Interviewer: What surface of the target does this binder cover?

Designer: A mostly helical patch on an RNase H type-1 domain-containing protein from Paenibacillus, where leucines and tyrosines lie among charged and polar side chains. The binder is a nanobody.

Interviewer: The target sequence is: MNLTKDKLIKKAFANPRFRQNIFNTGTCFLYCDYAGFAVQNNYGAACCFVYNREINVTAKKLIIEKDRGSNYGELLAILYSLEILTKSLSEHQPKIAVIYTDCSSISRILSRSYFQNQHDENCRDEILASLDHLNKSFPEVQVSIKYISKHKKNNYLHRIAHNAAREAASQHSGVE

The starting nanobody is: EVQLVESGGGLVQAGGSLRLSCVASGIKSSLRTNAWYRQPPGNERDWVATIFIFLPFYADSVKGRFTVSRDNAKNTLYLQMNSLEPEDTATYYCWDIGRSIWGQGTLVTVSS

A model of the two together, with the target as the first chain:
């Protein structure tokens, strides 16, 4: 049931909704995801970076000593994507950058003052620090983090990130 | 109480290498954005490198020669400095961005 990266890219170009994002020259889009195999303690994060007719996928195997909470992996994927954005903005600066996440509670997590899970709180604080860095380093670029709608299976760009995260989670340590 | 302690500085000849360490105590999170700064004698602190959670970033003057890394098990940040030049002579400071905490510094002297 998993389509190849090349097939998903072709489907994204053929779909008017995603083609619009791919061809945008004023906005870049980053689709992030986290995947893991809890029994094997194998996890990965990925970013599908879409800008100016290009789709660039990066992924990283995560070394997590213990699974923390239901949102921790999704927060790590957001962090990873913010760092990919920081690297890209040193070369090209659109006016708007949008990070799409599977974390439905992301707006609440970014603004709330109380956390039951300290690891989630620390990850949220690092996201805020990364956003602050971006704002200071690239003040002309508006950066936002948005939740993806419920129909993620039909989002070919998000599926590319998902598959890349699963693939990175399965890699042996030391690939990099 | 959070503290950062740098070590590994010393005297080295031009072309040589050093590895600086920054040990953190009192920090309970492995997720940290950390930076290295340096202060040449009589000058202001200059940014050297930042390590975010996943990616490092470097000042142009040190790219290709310096490498920043982190060992979460030891709560230690490292700066590997290769191909050292006299202009690298400075007190090197470790900085924890999220907590706004500096270490006390370690002196690096590069002689010709």
């Amino acid at each position: 049931m998993n389509l190849t990266k090349d097939k998903l890219i072709k489907k994204a170009f053929a779909n008017p909704r995603f083609r619009q994002n791919i061809f945008n020259t004023g906005t870049c889009f980053l689709y992030c995801d986290y995947a893991g195999f809890a029994v094997q303690n194998n996890y990965g994060a990925a970013c599908c970076f879409v800008y100016n007719r290009e789709i660039n996928v990066t992924a990283k195997k995560l070394i997590i000593e213990k699974d923390r909470g239901s949102n921790y992996g999704e927060l790590l994927a957001i962090l990873y994507s913010l760092e990919i954005l920081t690297k890209s903005l040193s070369e090209h600066q659109p006016k708007i950058a949008v990070i799409y996440t599977d974390c439905s509670s992301i707006s609440r997590i970014l603004s709330r003052s109380y956390f039951q899970n300290q690891h989630d709180e620390n990850c949220r604080d690092e996201i805020l620090a990364s956003l602050d860095h971006l704002n200071k380093s690239f003040p002309e670029v508006q950066v936002s983090i948005k939740y993806i709608s419920k129909h993620k299976k039909n989002n070919y760009l998000h599926r590319i990130a998902h598959n890349a995260a699963r693939e990175a989670a399965s890699q042996h340590s030391g690939v990099e | 109480e959070v503290q950062l302690v740098e070590s590994g500085g010393g005297l080295v000849q031009a072309g040589g290498s050093l590895r600086l360490s920054c040990v953190a105590s009192g920090i309970k999170s492995s997720l940290r954005t950390n930076a290295w700064y340096r202060q040449p004698p009589g000058n202001e602190r200059d940014w050297v490198a930042t390590i975010f959670i996943f990616l490092p970033f470097y000042a142009d003057s040190v790219k290709g020669r310096f490498t920043v890394s982190r060992d979460n098990a030891k709560n230690t940040l490292y700066l590997q400095m290769n191909s050292l030049e006299p202009e690298d002579t400075a007190t090197y400071y470790c900085w924890d961005i999220g907590r706004s905490i500096w270490g006390q510094g370690t002196l690096v002297t590069v002689s010709s």

How do they meet?

Designer: The binder's CDR1 lies against target Asn122, Cys123 and Glu126, while CDR2 covers the area around target Glu83. Numbering is sequential along each chain, not by an antibody scheme. Structures and binding outcomes alike are computed, not measured. Each trial edits the best design so far, called the template.

Interviewer: If we introduce Ile53Asp, should we expect the binder to improve?

Designer: No, expect a large decline. In CDR2, Ile53 rests against target Leu79 and Glu126, and its backbone hydrogen bonds to Glu83. With aspartate, the binder has no reliable predicted placement. A likely reason is that the edit removes nonpolar surface and brings a negative charge near the target's glutamates.

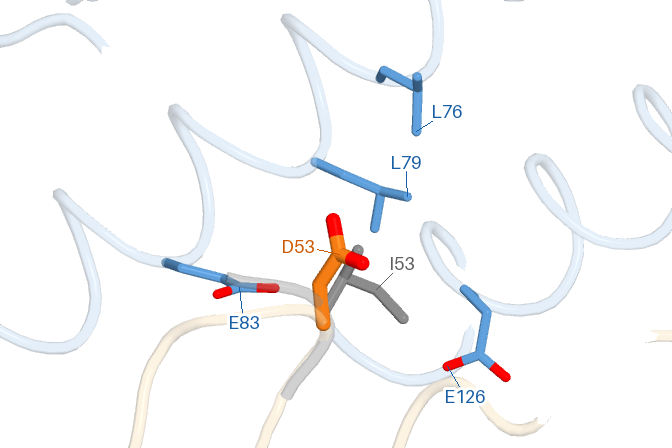
Ile53Asp laid onto the earlier design's pose, with the old side chain gray, the new one orange, and target Leu76, Leu79, Glu83 and Glu126 blue. In every panel, a dashed line is a polar contact in that particular model; some don't hold up in repeat predictions, and the text doesn't count them.

Interviewer: Is the Arg99Tyr variant going to bind the target worse?

Designer: Yes, it is predicted to bind worse. Arg99, in CDR3, only grazes target Glu126, and the tyrosine variant cannot be placed with confidence. Opposite charges attract without close packing, so the arginine may help by complementing this acidic part of the target.

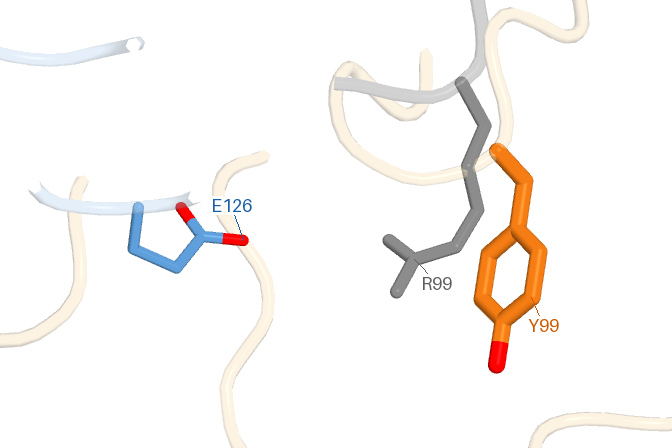
Arg99Tyr, shown with target Glu126.

Interviewer: True or false: the Phe54His variant would outperform the template in binding the target.

Designer: False, it is predicted to underperform by a wide margin. Phe54 in CDR2 nestles among target Lys60, Leu62, Leu76, Leu79, Tyr80 and Glu83, with a backbone hydrogen bond to that glutamate. Histidine leaves the binding arrangement uncertain. Its smaller, more polar ring probably suits this leucine-rich pocket poorly.

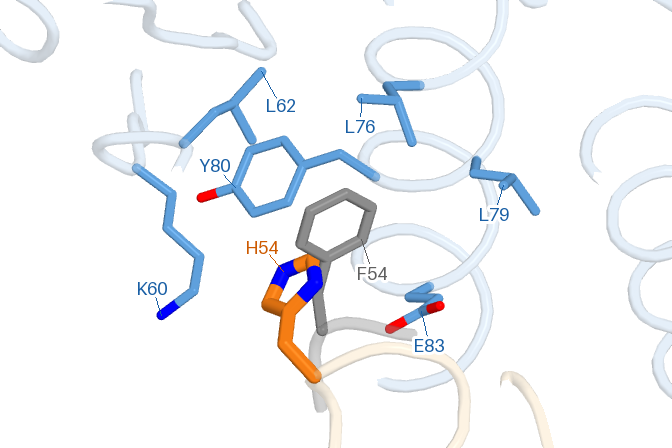
Phe54His laid onto the earlier design's pose, among target Lys60, Leu62, Leu76, Leu79, Tyr80 and Glu83.

Interviewer: Does the binder bind the target better with Ile97Leu?

Designer: Yes, predicted binding is better, and the edit joins the template. Ile97 in CDR3 makes no consistent contact, whereas leucine reaches target Ala129 and His133. Moving the branch farther from the backbone seems to bring nonpolar surface within reach of the helix. The gain comes even though binder Thr33 loses its hydrogen bonds to target Glu126.

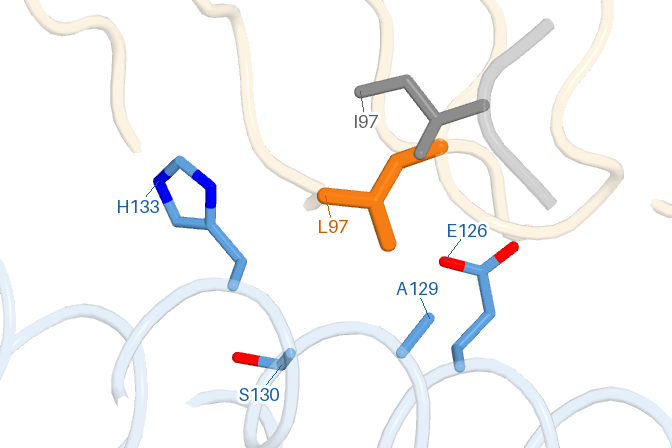
Ile97Leu, shown with target Glu126, Ala129, Ser130 and His133.

Interviewer: If we introduce Leu31Ile, should we expect an improvement?

Designer: Yes, a large one is expected, and this edit is carried forward. Leu31 in CDR1 contacts target Tyr72, Leu76 and Cys123; isoleucine keeps Cys123 and trades the others for Asn122 and Glu126. Binder Thr33 regains its hydrogen bonds to target Glu126, and binder Trp95 now meets target His133. Branching close to the backbone may seat the loop better against this helix.

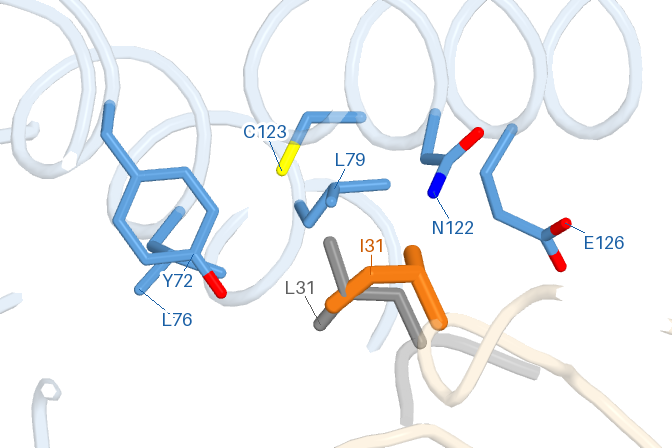
Leu31Ile, shown with target Tyr72, Leu76, Asn122, Cys123 and Glu126.

Interviewer: Is the Ile31Phe variant going to bind worse?

Designer: Yes, far worse in the prediction. Isoleucine fits against target Asn122, Cys123 and Glu126, but phenylalanine yields no dependable arrangement. Leucine, isoleucine and phenylalanine are all hydrophobic, so shape appears to decide between them, and the ring may simply be too bulky.

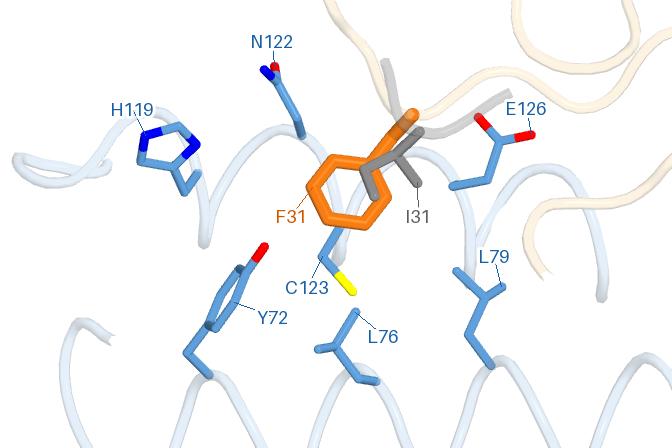
Ile31Phe, shown with target Tyr72, Leu76, Asn122, Cys123 and Glu126.

Interviewer: True or false: Arg32Ser would outperform the template.

Designer: False, it is expected to fall far behind. Arginine and serine at this CDR1 position both just brush target Glu126. Elsewhere, binder Trp95 and Leu97 lose target His133, and binder Phe52 loses target Thr86, while binder Ile53, Leu55 and Phe57 gain packing. These mixed changes don't explain so large a drop, though losing a positive charge near the glutamate might.

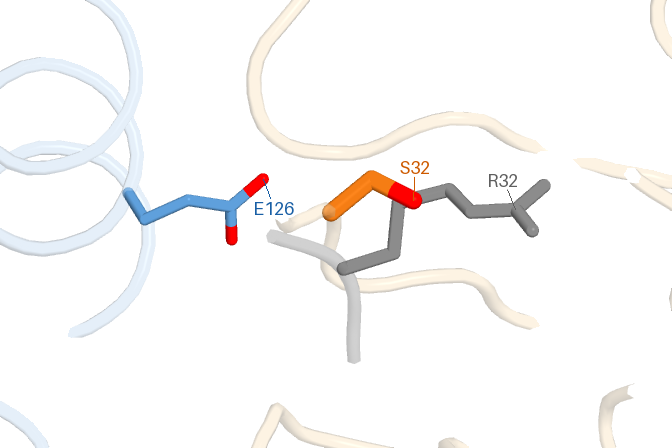
Arg32Ser, shown with target Glu126.

Interviewer: Does the binder bind better with Phe57Ser?

Designer: No, predicted binding is about the same, so the template keeps phenylalanine. Phe57 in CDR2 leans on target Glu83 and Lys87, and serine retains only the lysine contact. In this template, at least, the ring seems dispensable.

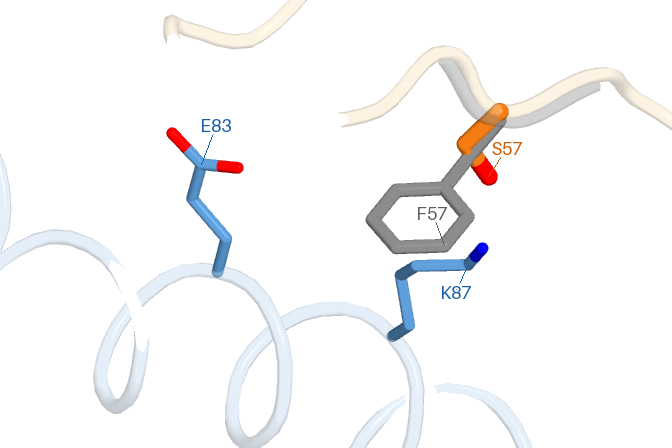
Phe57Ser, shown with target Glu83 and Lys87.

Interviewer: Is the Phe54Trp variant going to bind the target worse?

Designer: Yes, it is modelled as worse. Tryptophan keeps the pocket contacts and the backbone hydrogen bond to target Glu83. It also reaches target Lys60, which phenylalanine misses in this template, and binder Phe57 picks up target Ser90. The contacts alone don't explain the decline; perhaps the larger ring fits only with some strain.

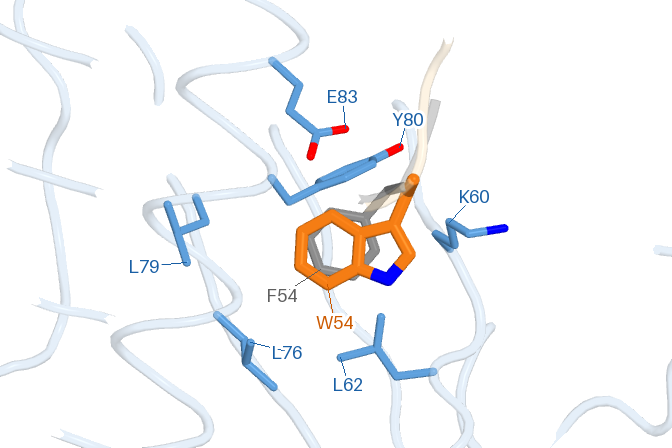
Phe54Trp, shown with target Lys60, Leu62, Leu76, Leu79, Tyr80 and Glu83.

Interviewer: True or false: the Gly98Val variant would outperform the template.

Designer: True, it is predicted to bind better, and it becomes the template. Gly98 in CDR3 hardly reaches target Glu126 and Ala129, while valine sits against both and against Asp125. It plausibly fills a gap and stiffens the loop. Binder Ile53, Leu55 and Phe57 also gain packing, although binder Ile31 loses target Asn122, and binder Trp95 and Leu97 lose target His133.

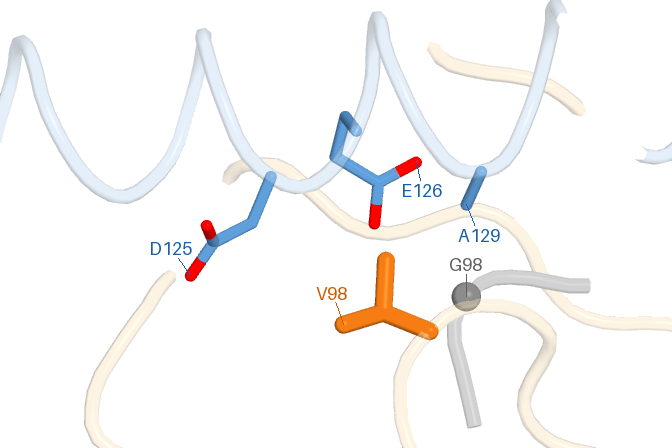
Gly98Val, shown with target Asp125, Glu126 and Ala129.

Interviewer: Does the binder bind the target better with Phe52Leu?

Designer: No, computed binding is far worse. Phe52 in CDR2 lies against target Glu83 and Thr86, and with leucine the binder's position becomes uncertain. Hydrophobic character alone seems insufficient here. The flat ring may be needed to cover the helix or to support its own loop.

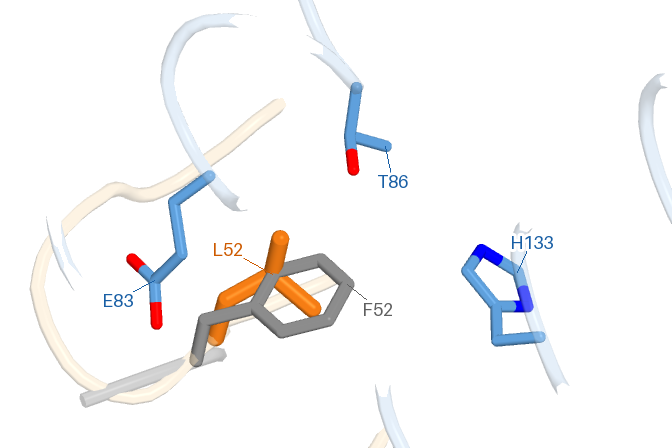
Phe52Leu, shown with target Glu83, Thr86 and His133.

Interviewer: If we introduce Arg32Ala, should we expect the binder to improve?

Designer: No, expect a decline. Like arginine, alanine makes only glancing contact with target Glu126. Binder Ile31 loses its packing on that glutamate, while binder Leu55 gains target Ile84. Both serine and alanine do worse here, which suggests that arginine contributes through charge or by shaping CDR1.

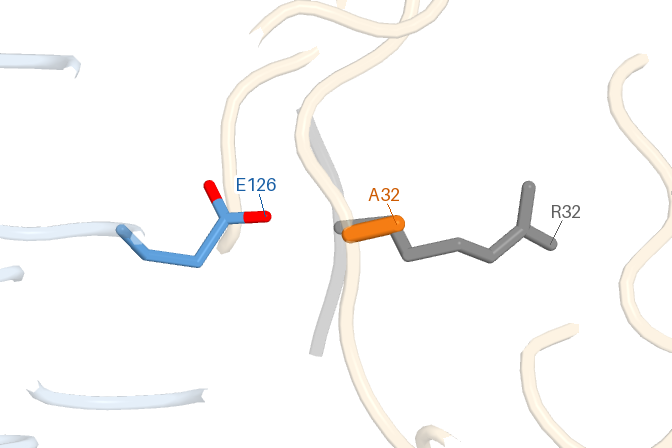
Arg32Ala, shown with target Glu126.

Interviewer: Is the Phe57Tyr variant going to bind worse?

Designer: Yes, it is predicted to be much worse. Phe57 now contacts target Thr86 and Lys87. Tyrosine keeps Lys87, loses Thr86 and hydrogen bonds to target Ser90. Binder Ile31, Trp95 and Leu97 gain contacts, but binder Ser29 and Leu55 lose packing on target Asn122 and Glu83, respectively. Accommodating the hydroxyl may shift the binder at a cost the new bond cannot repay.

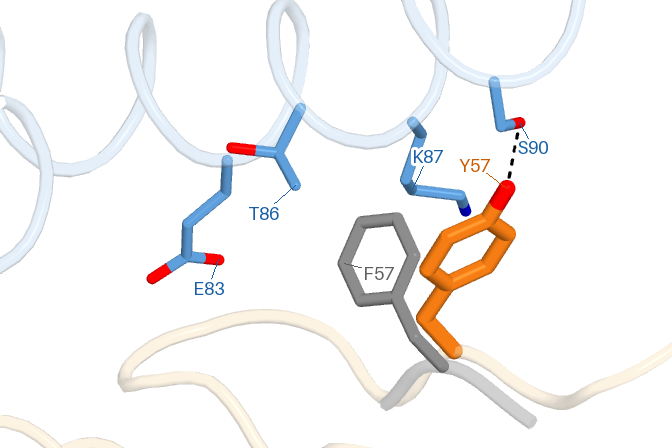
Phe57Tyr, shown with target Glu83, Thr86, Lys87 and Ser90.

Interviewer: True or false: Phe57Gly would outperform the template.

Designer: False, it is expected to do far worse. The contacts with target Thr86 and Lys87 disappear, and glycine makes no lasting ones of its own. Since serine is tolerated in an earlier template, the missing ring may not be the whole cause. Glycine could loosen the backbone, or the present template could depend more on this position.

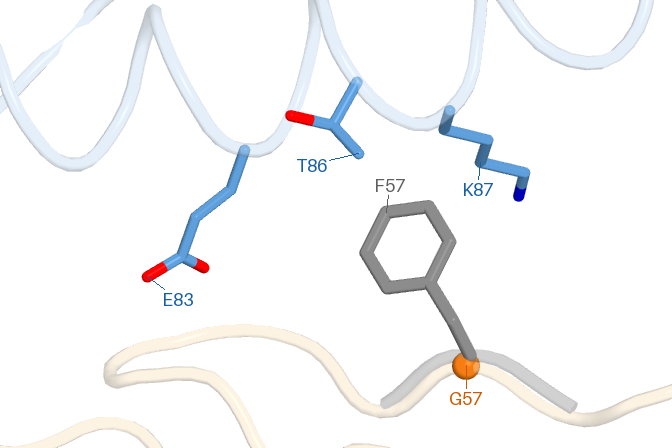
Phe57Gly, shown with target Glu83, Thr86 and Lys87.

Interviewer: Does the binder bind better with Ile53Leu?

Designer: No, predicted binding is far worse. Leucine preserves the backbone hydrogen bond to target Glu83 but loses isoleucine's contact with target Glu126, and neighbouring binder Phe54 loses target Leu76. Together with the aspartate trial, this suggests that the position needs isoleucine's particular shape as well as its nonpolar surface.

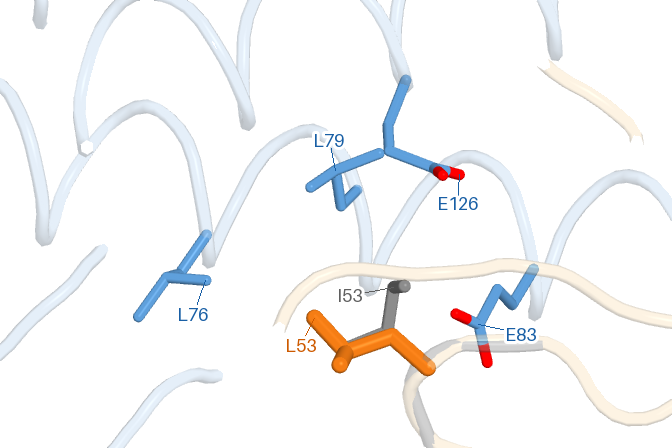
Ile53Leu, shown with target Leu76, Leu79, Glu83 and Glu126.

Interviewer: If we introduce Phe54His into the present template, should we expect an improvement?

Designer: No, expect a large decline again. Phenylalanine occupies the pocket lined by target Leu62, Leu76, Leu79 and Tyr80, while the histidine variant has no trustworthy placement. The gains in CDR1 and CDR3 apparently cannot make up for a polar ring here.

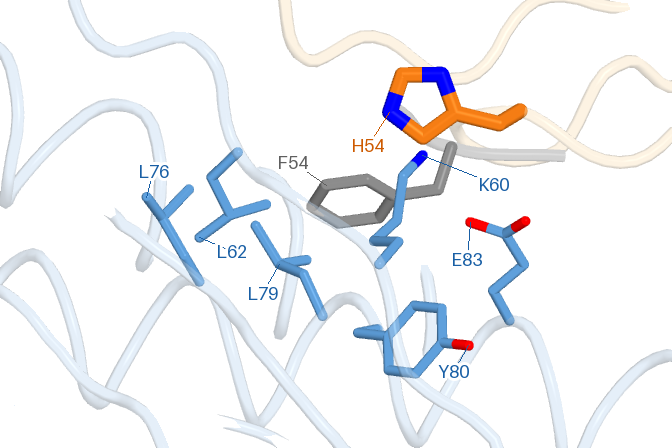
Phe54His, shown with target Lys60, Leu62, Leu76, Leu79, Tyr80 and Glu83.

Interviewer: Is the Phe54Tyr variant going to bind the target worse?

Designer: Yes, far worse by prediction. Phenylalanine's well-defined seat in that same pocket gives way to an uncertain arrangement. Tyrosine adds only a hydroxyl, but that group may crowd the pocket or be buried without a hydrogen-bonding partner.

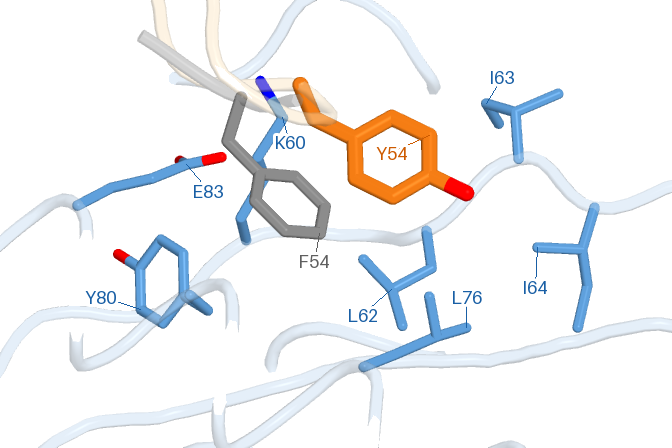
Phe54Tyr, shown with target Lys60, Leu62, Leu76, Tyr80 and Glu83.

Interviewer: Which design is best overall?

Designer: The one carrying Leu31Ile/Ile97Leu/Gly98Val. It is predicted to bind far better than the starting nanobody, and its interface is modelled with confidence. Its sequence is: EVQLVESGGGLVQAGGSLRLSCVASGIKSSIRTNAWYRQPPGNERDWVATIFIFLPFYADSVKGRFTVSRDNAKNTLYLQMNSLEPEDTATYYCWDLVRSIWGQGTLVTVSS

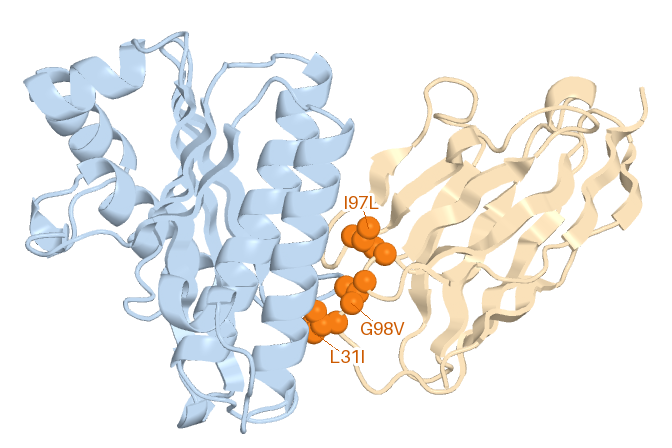
The whole final complex, with the target pale blue, the binder pale orange and the Leu31Ile/Ile97Leu/Gly98Val side chains as orange spheres.

Interviewer: So what does this target want from a binder?

Designer: The predictions favor closely fitted nonpolar side chains around hydrogen bonds to target Glu83 and Glu126. In CDR2, that means Phe54 in the leucine-rich pocket, an aromatic Phe52 and a beta-branched Ile53, with the backbone of binder residues 53 to 55 bonding to target Glu83. In CDR1, they favor Ile31, flanked by Ser29 and Thr33, which bond to target Asn122 and Glu126. In CDR3, they favor the aliphatic Leu97 and Val98 near target Ala129.

They also favor keeping binder Arg32 and Arg99, possibly for their charge, despite their slight contacts. They disfavor a polar or larger ring at binder position 54, phenylalanine at 31, aspartate at 53, and tyrosine or glycine at 57, where serine is tolerated in an earlier template. Even leucine and isoleucine are not interchangeable: the predictions prefer leucine at 97, but isoleucine at 31 and 53.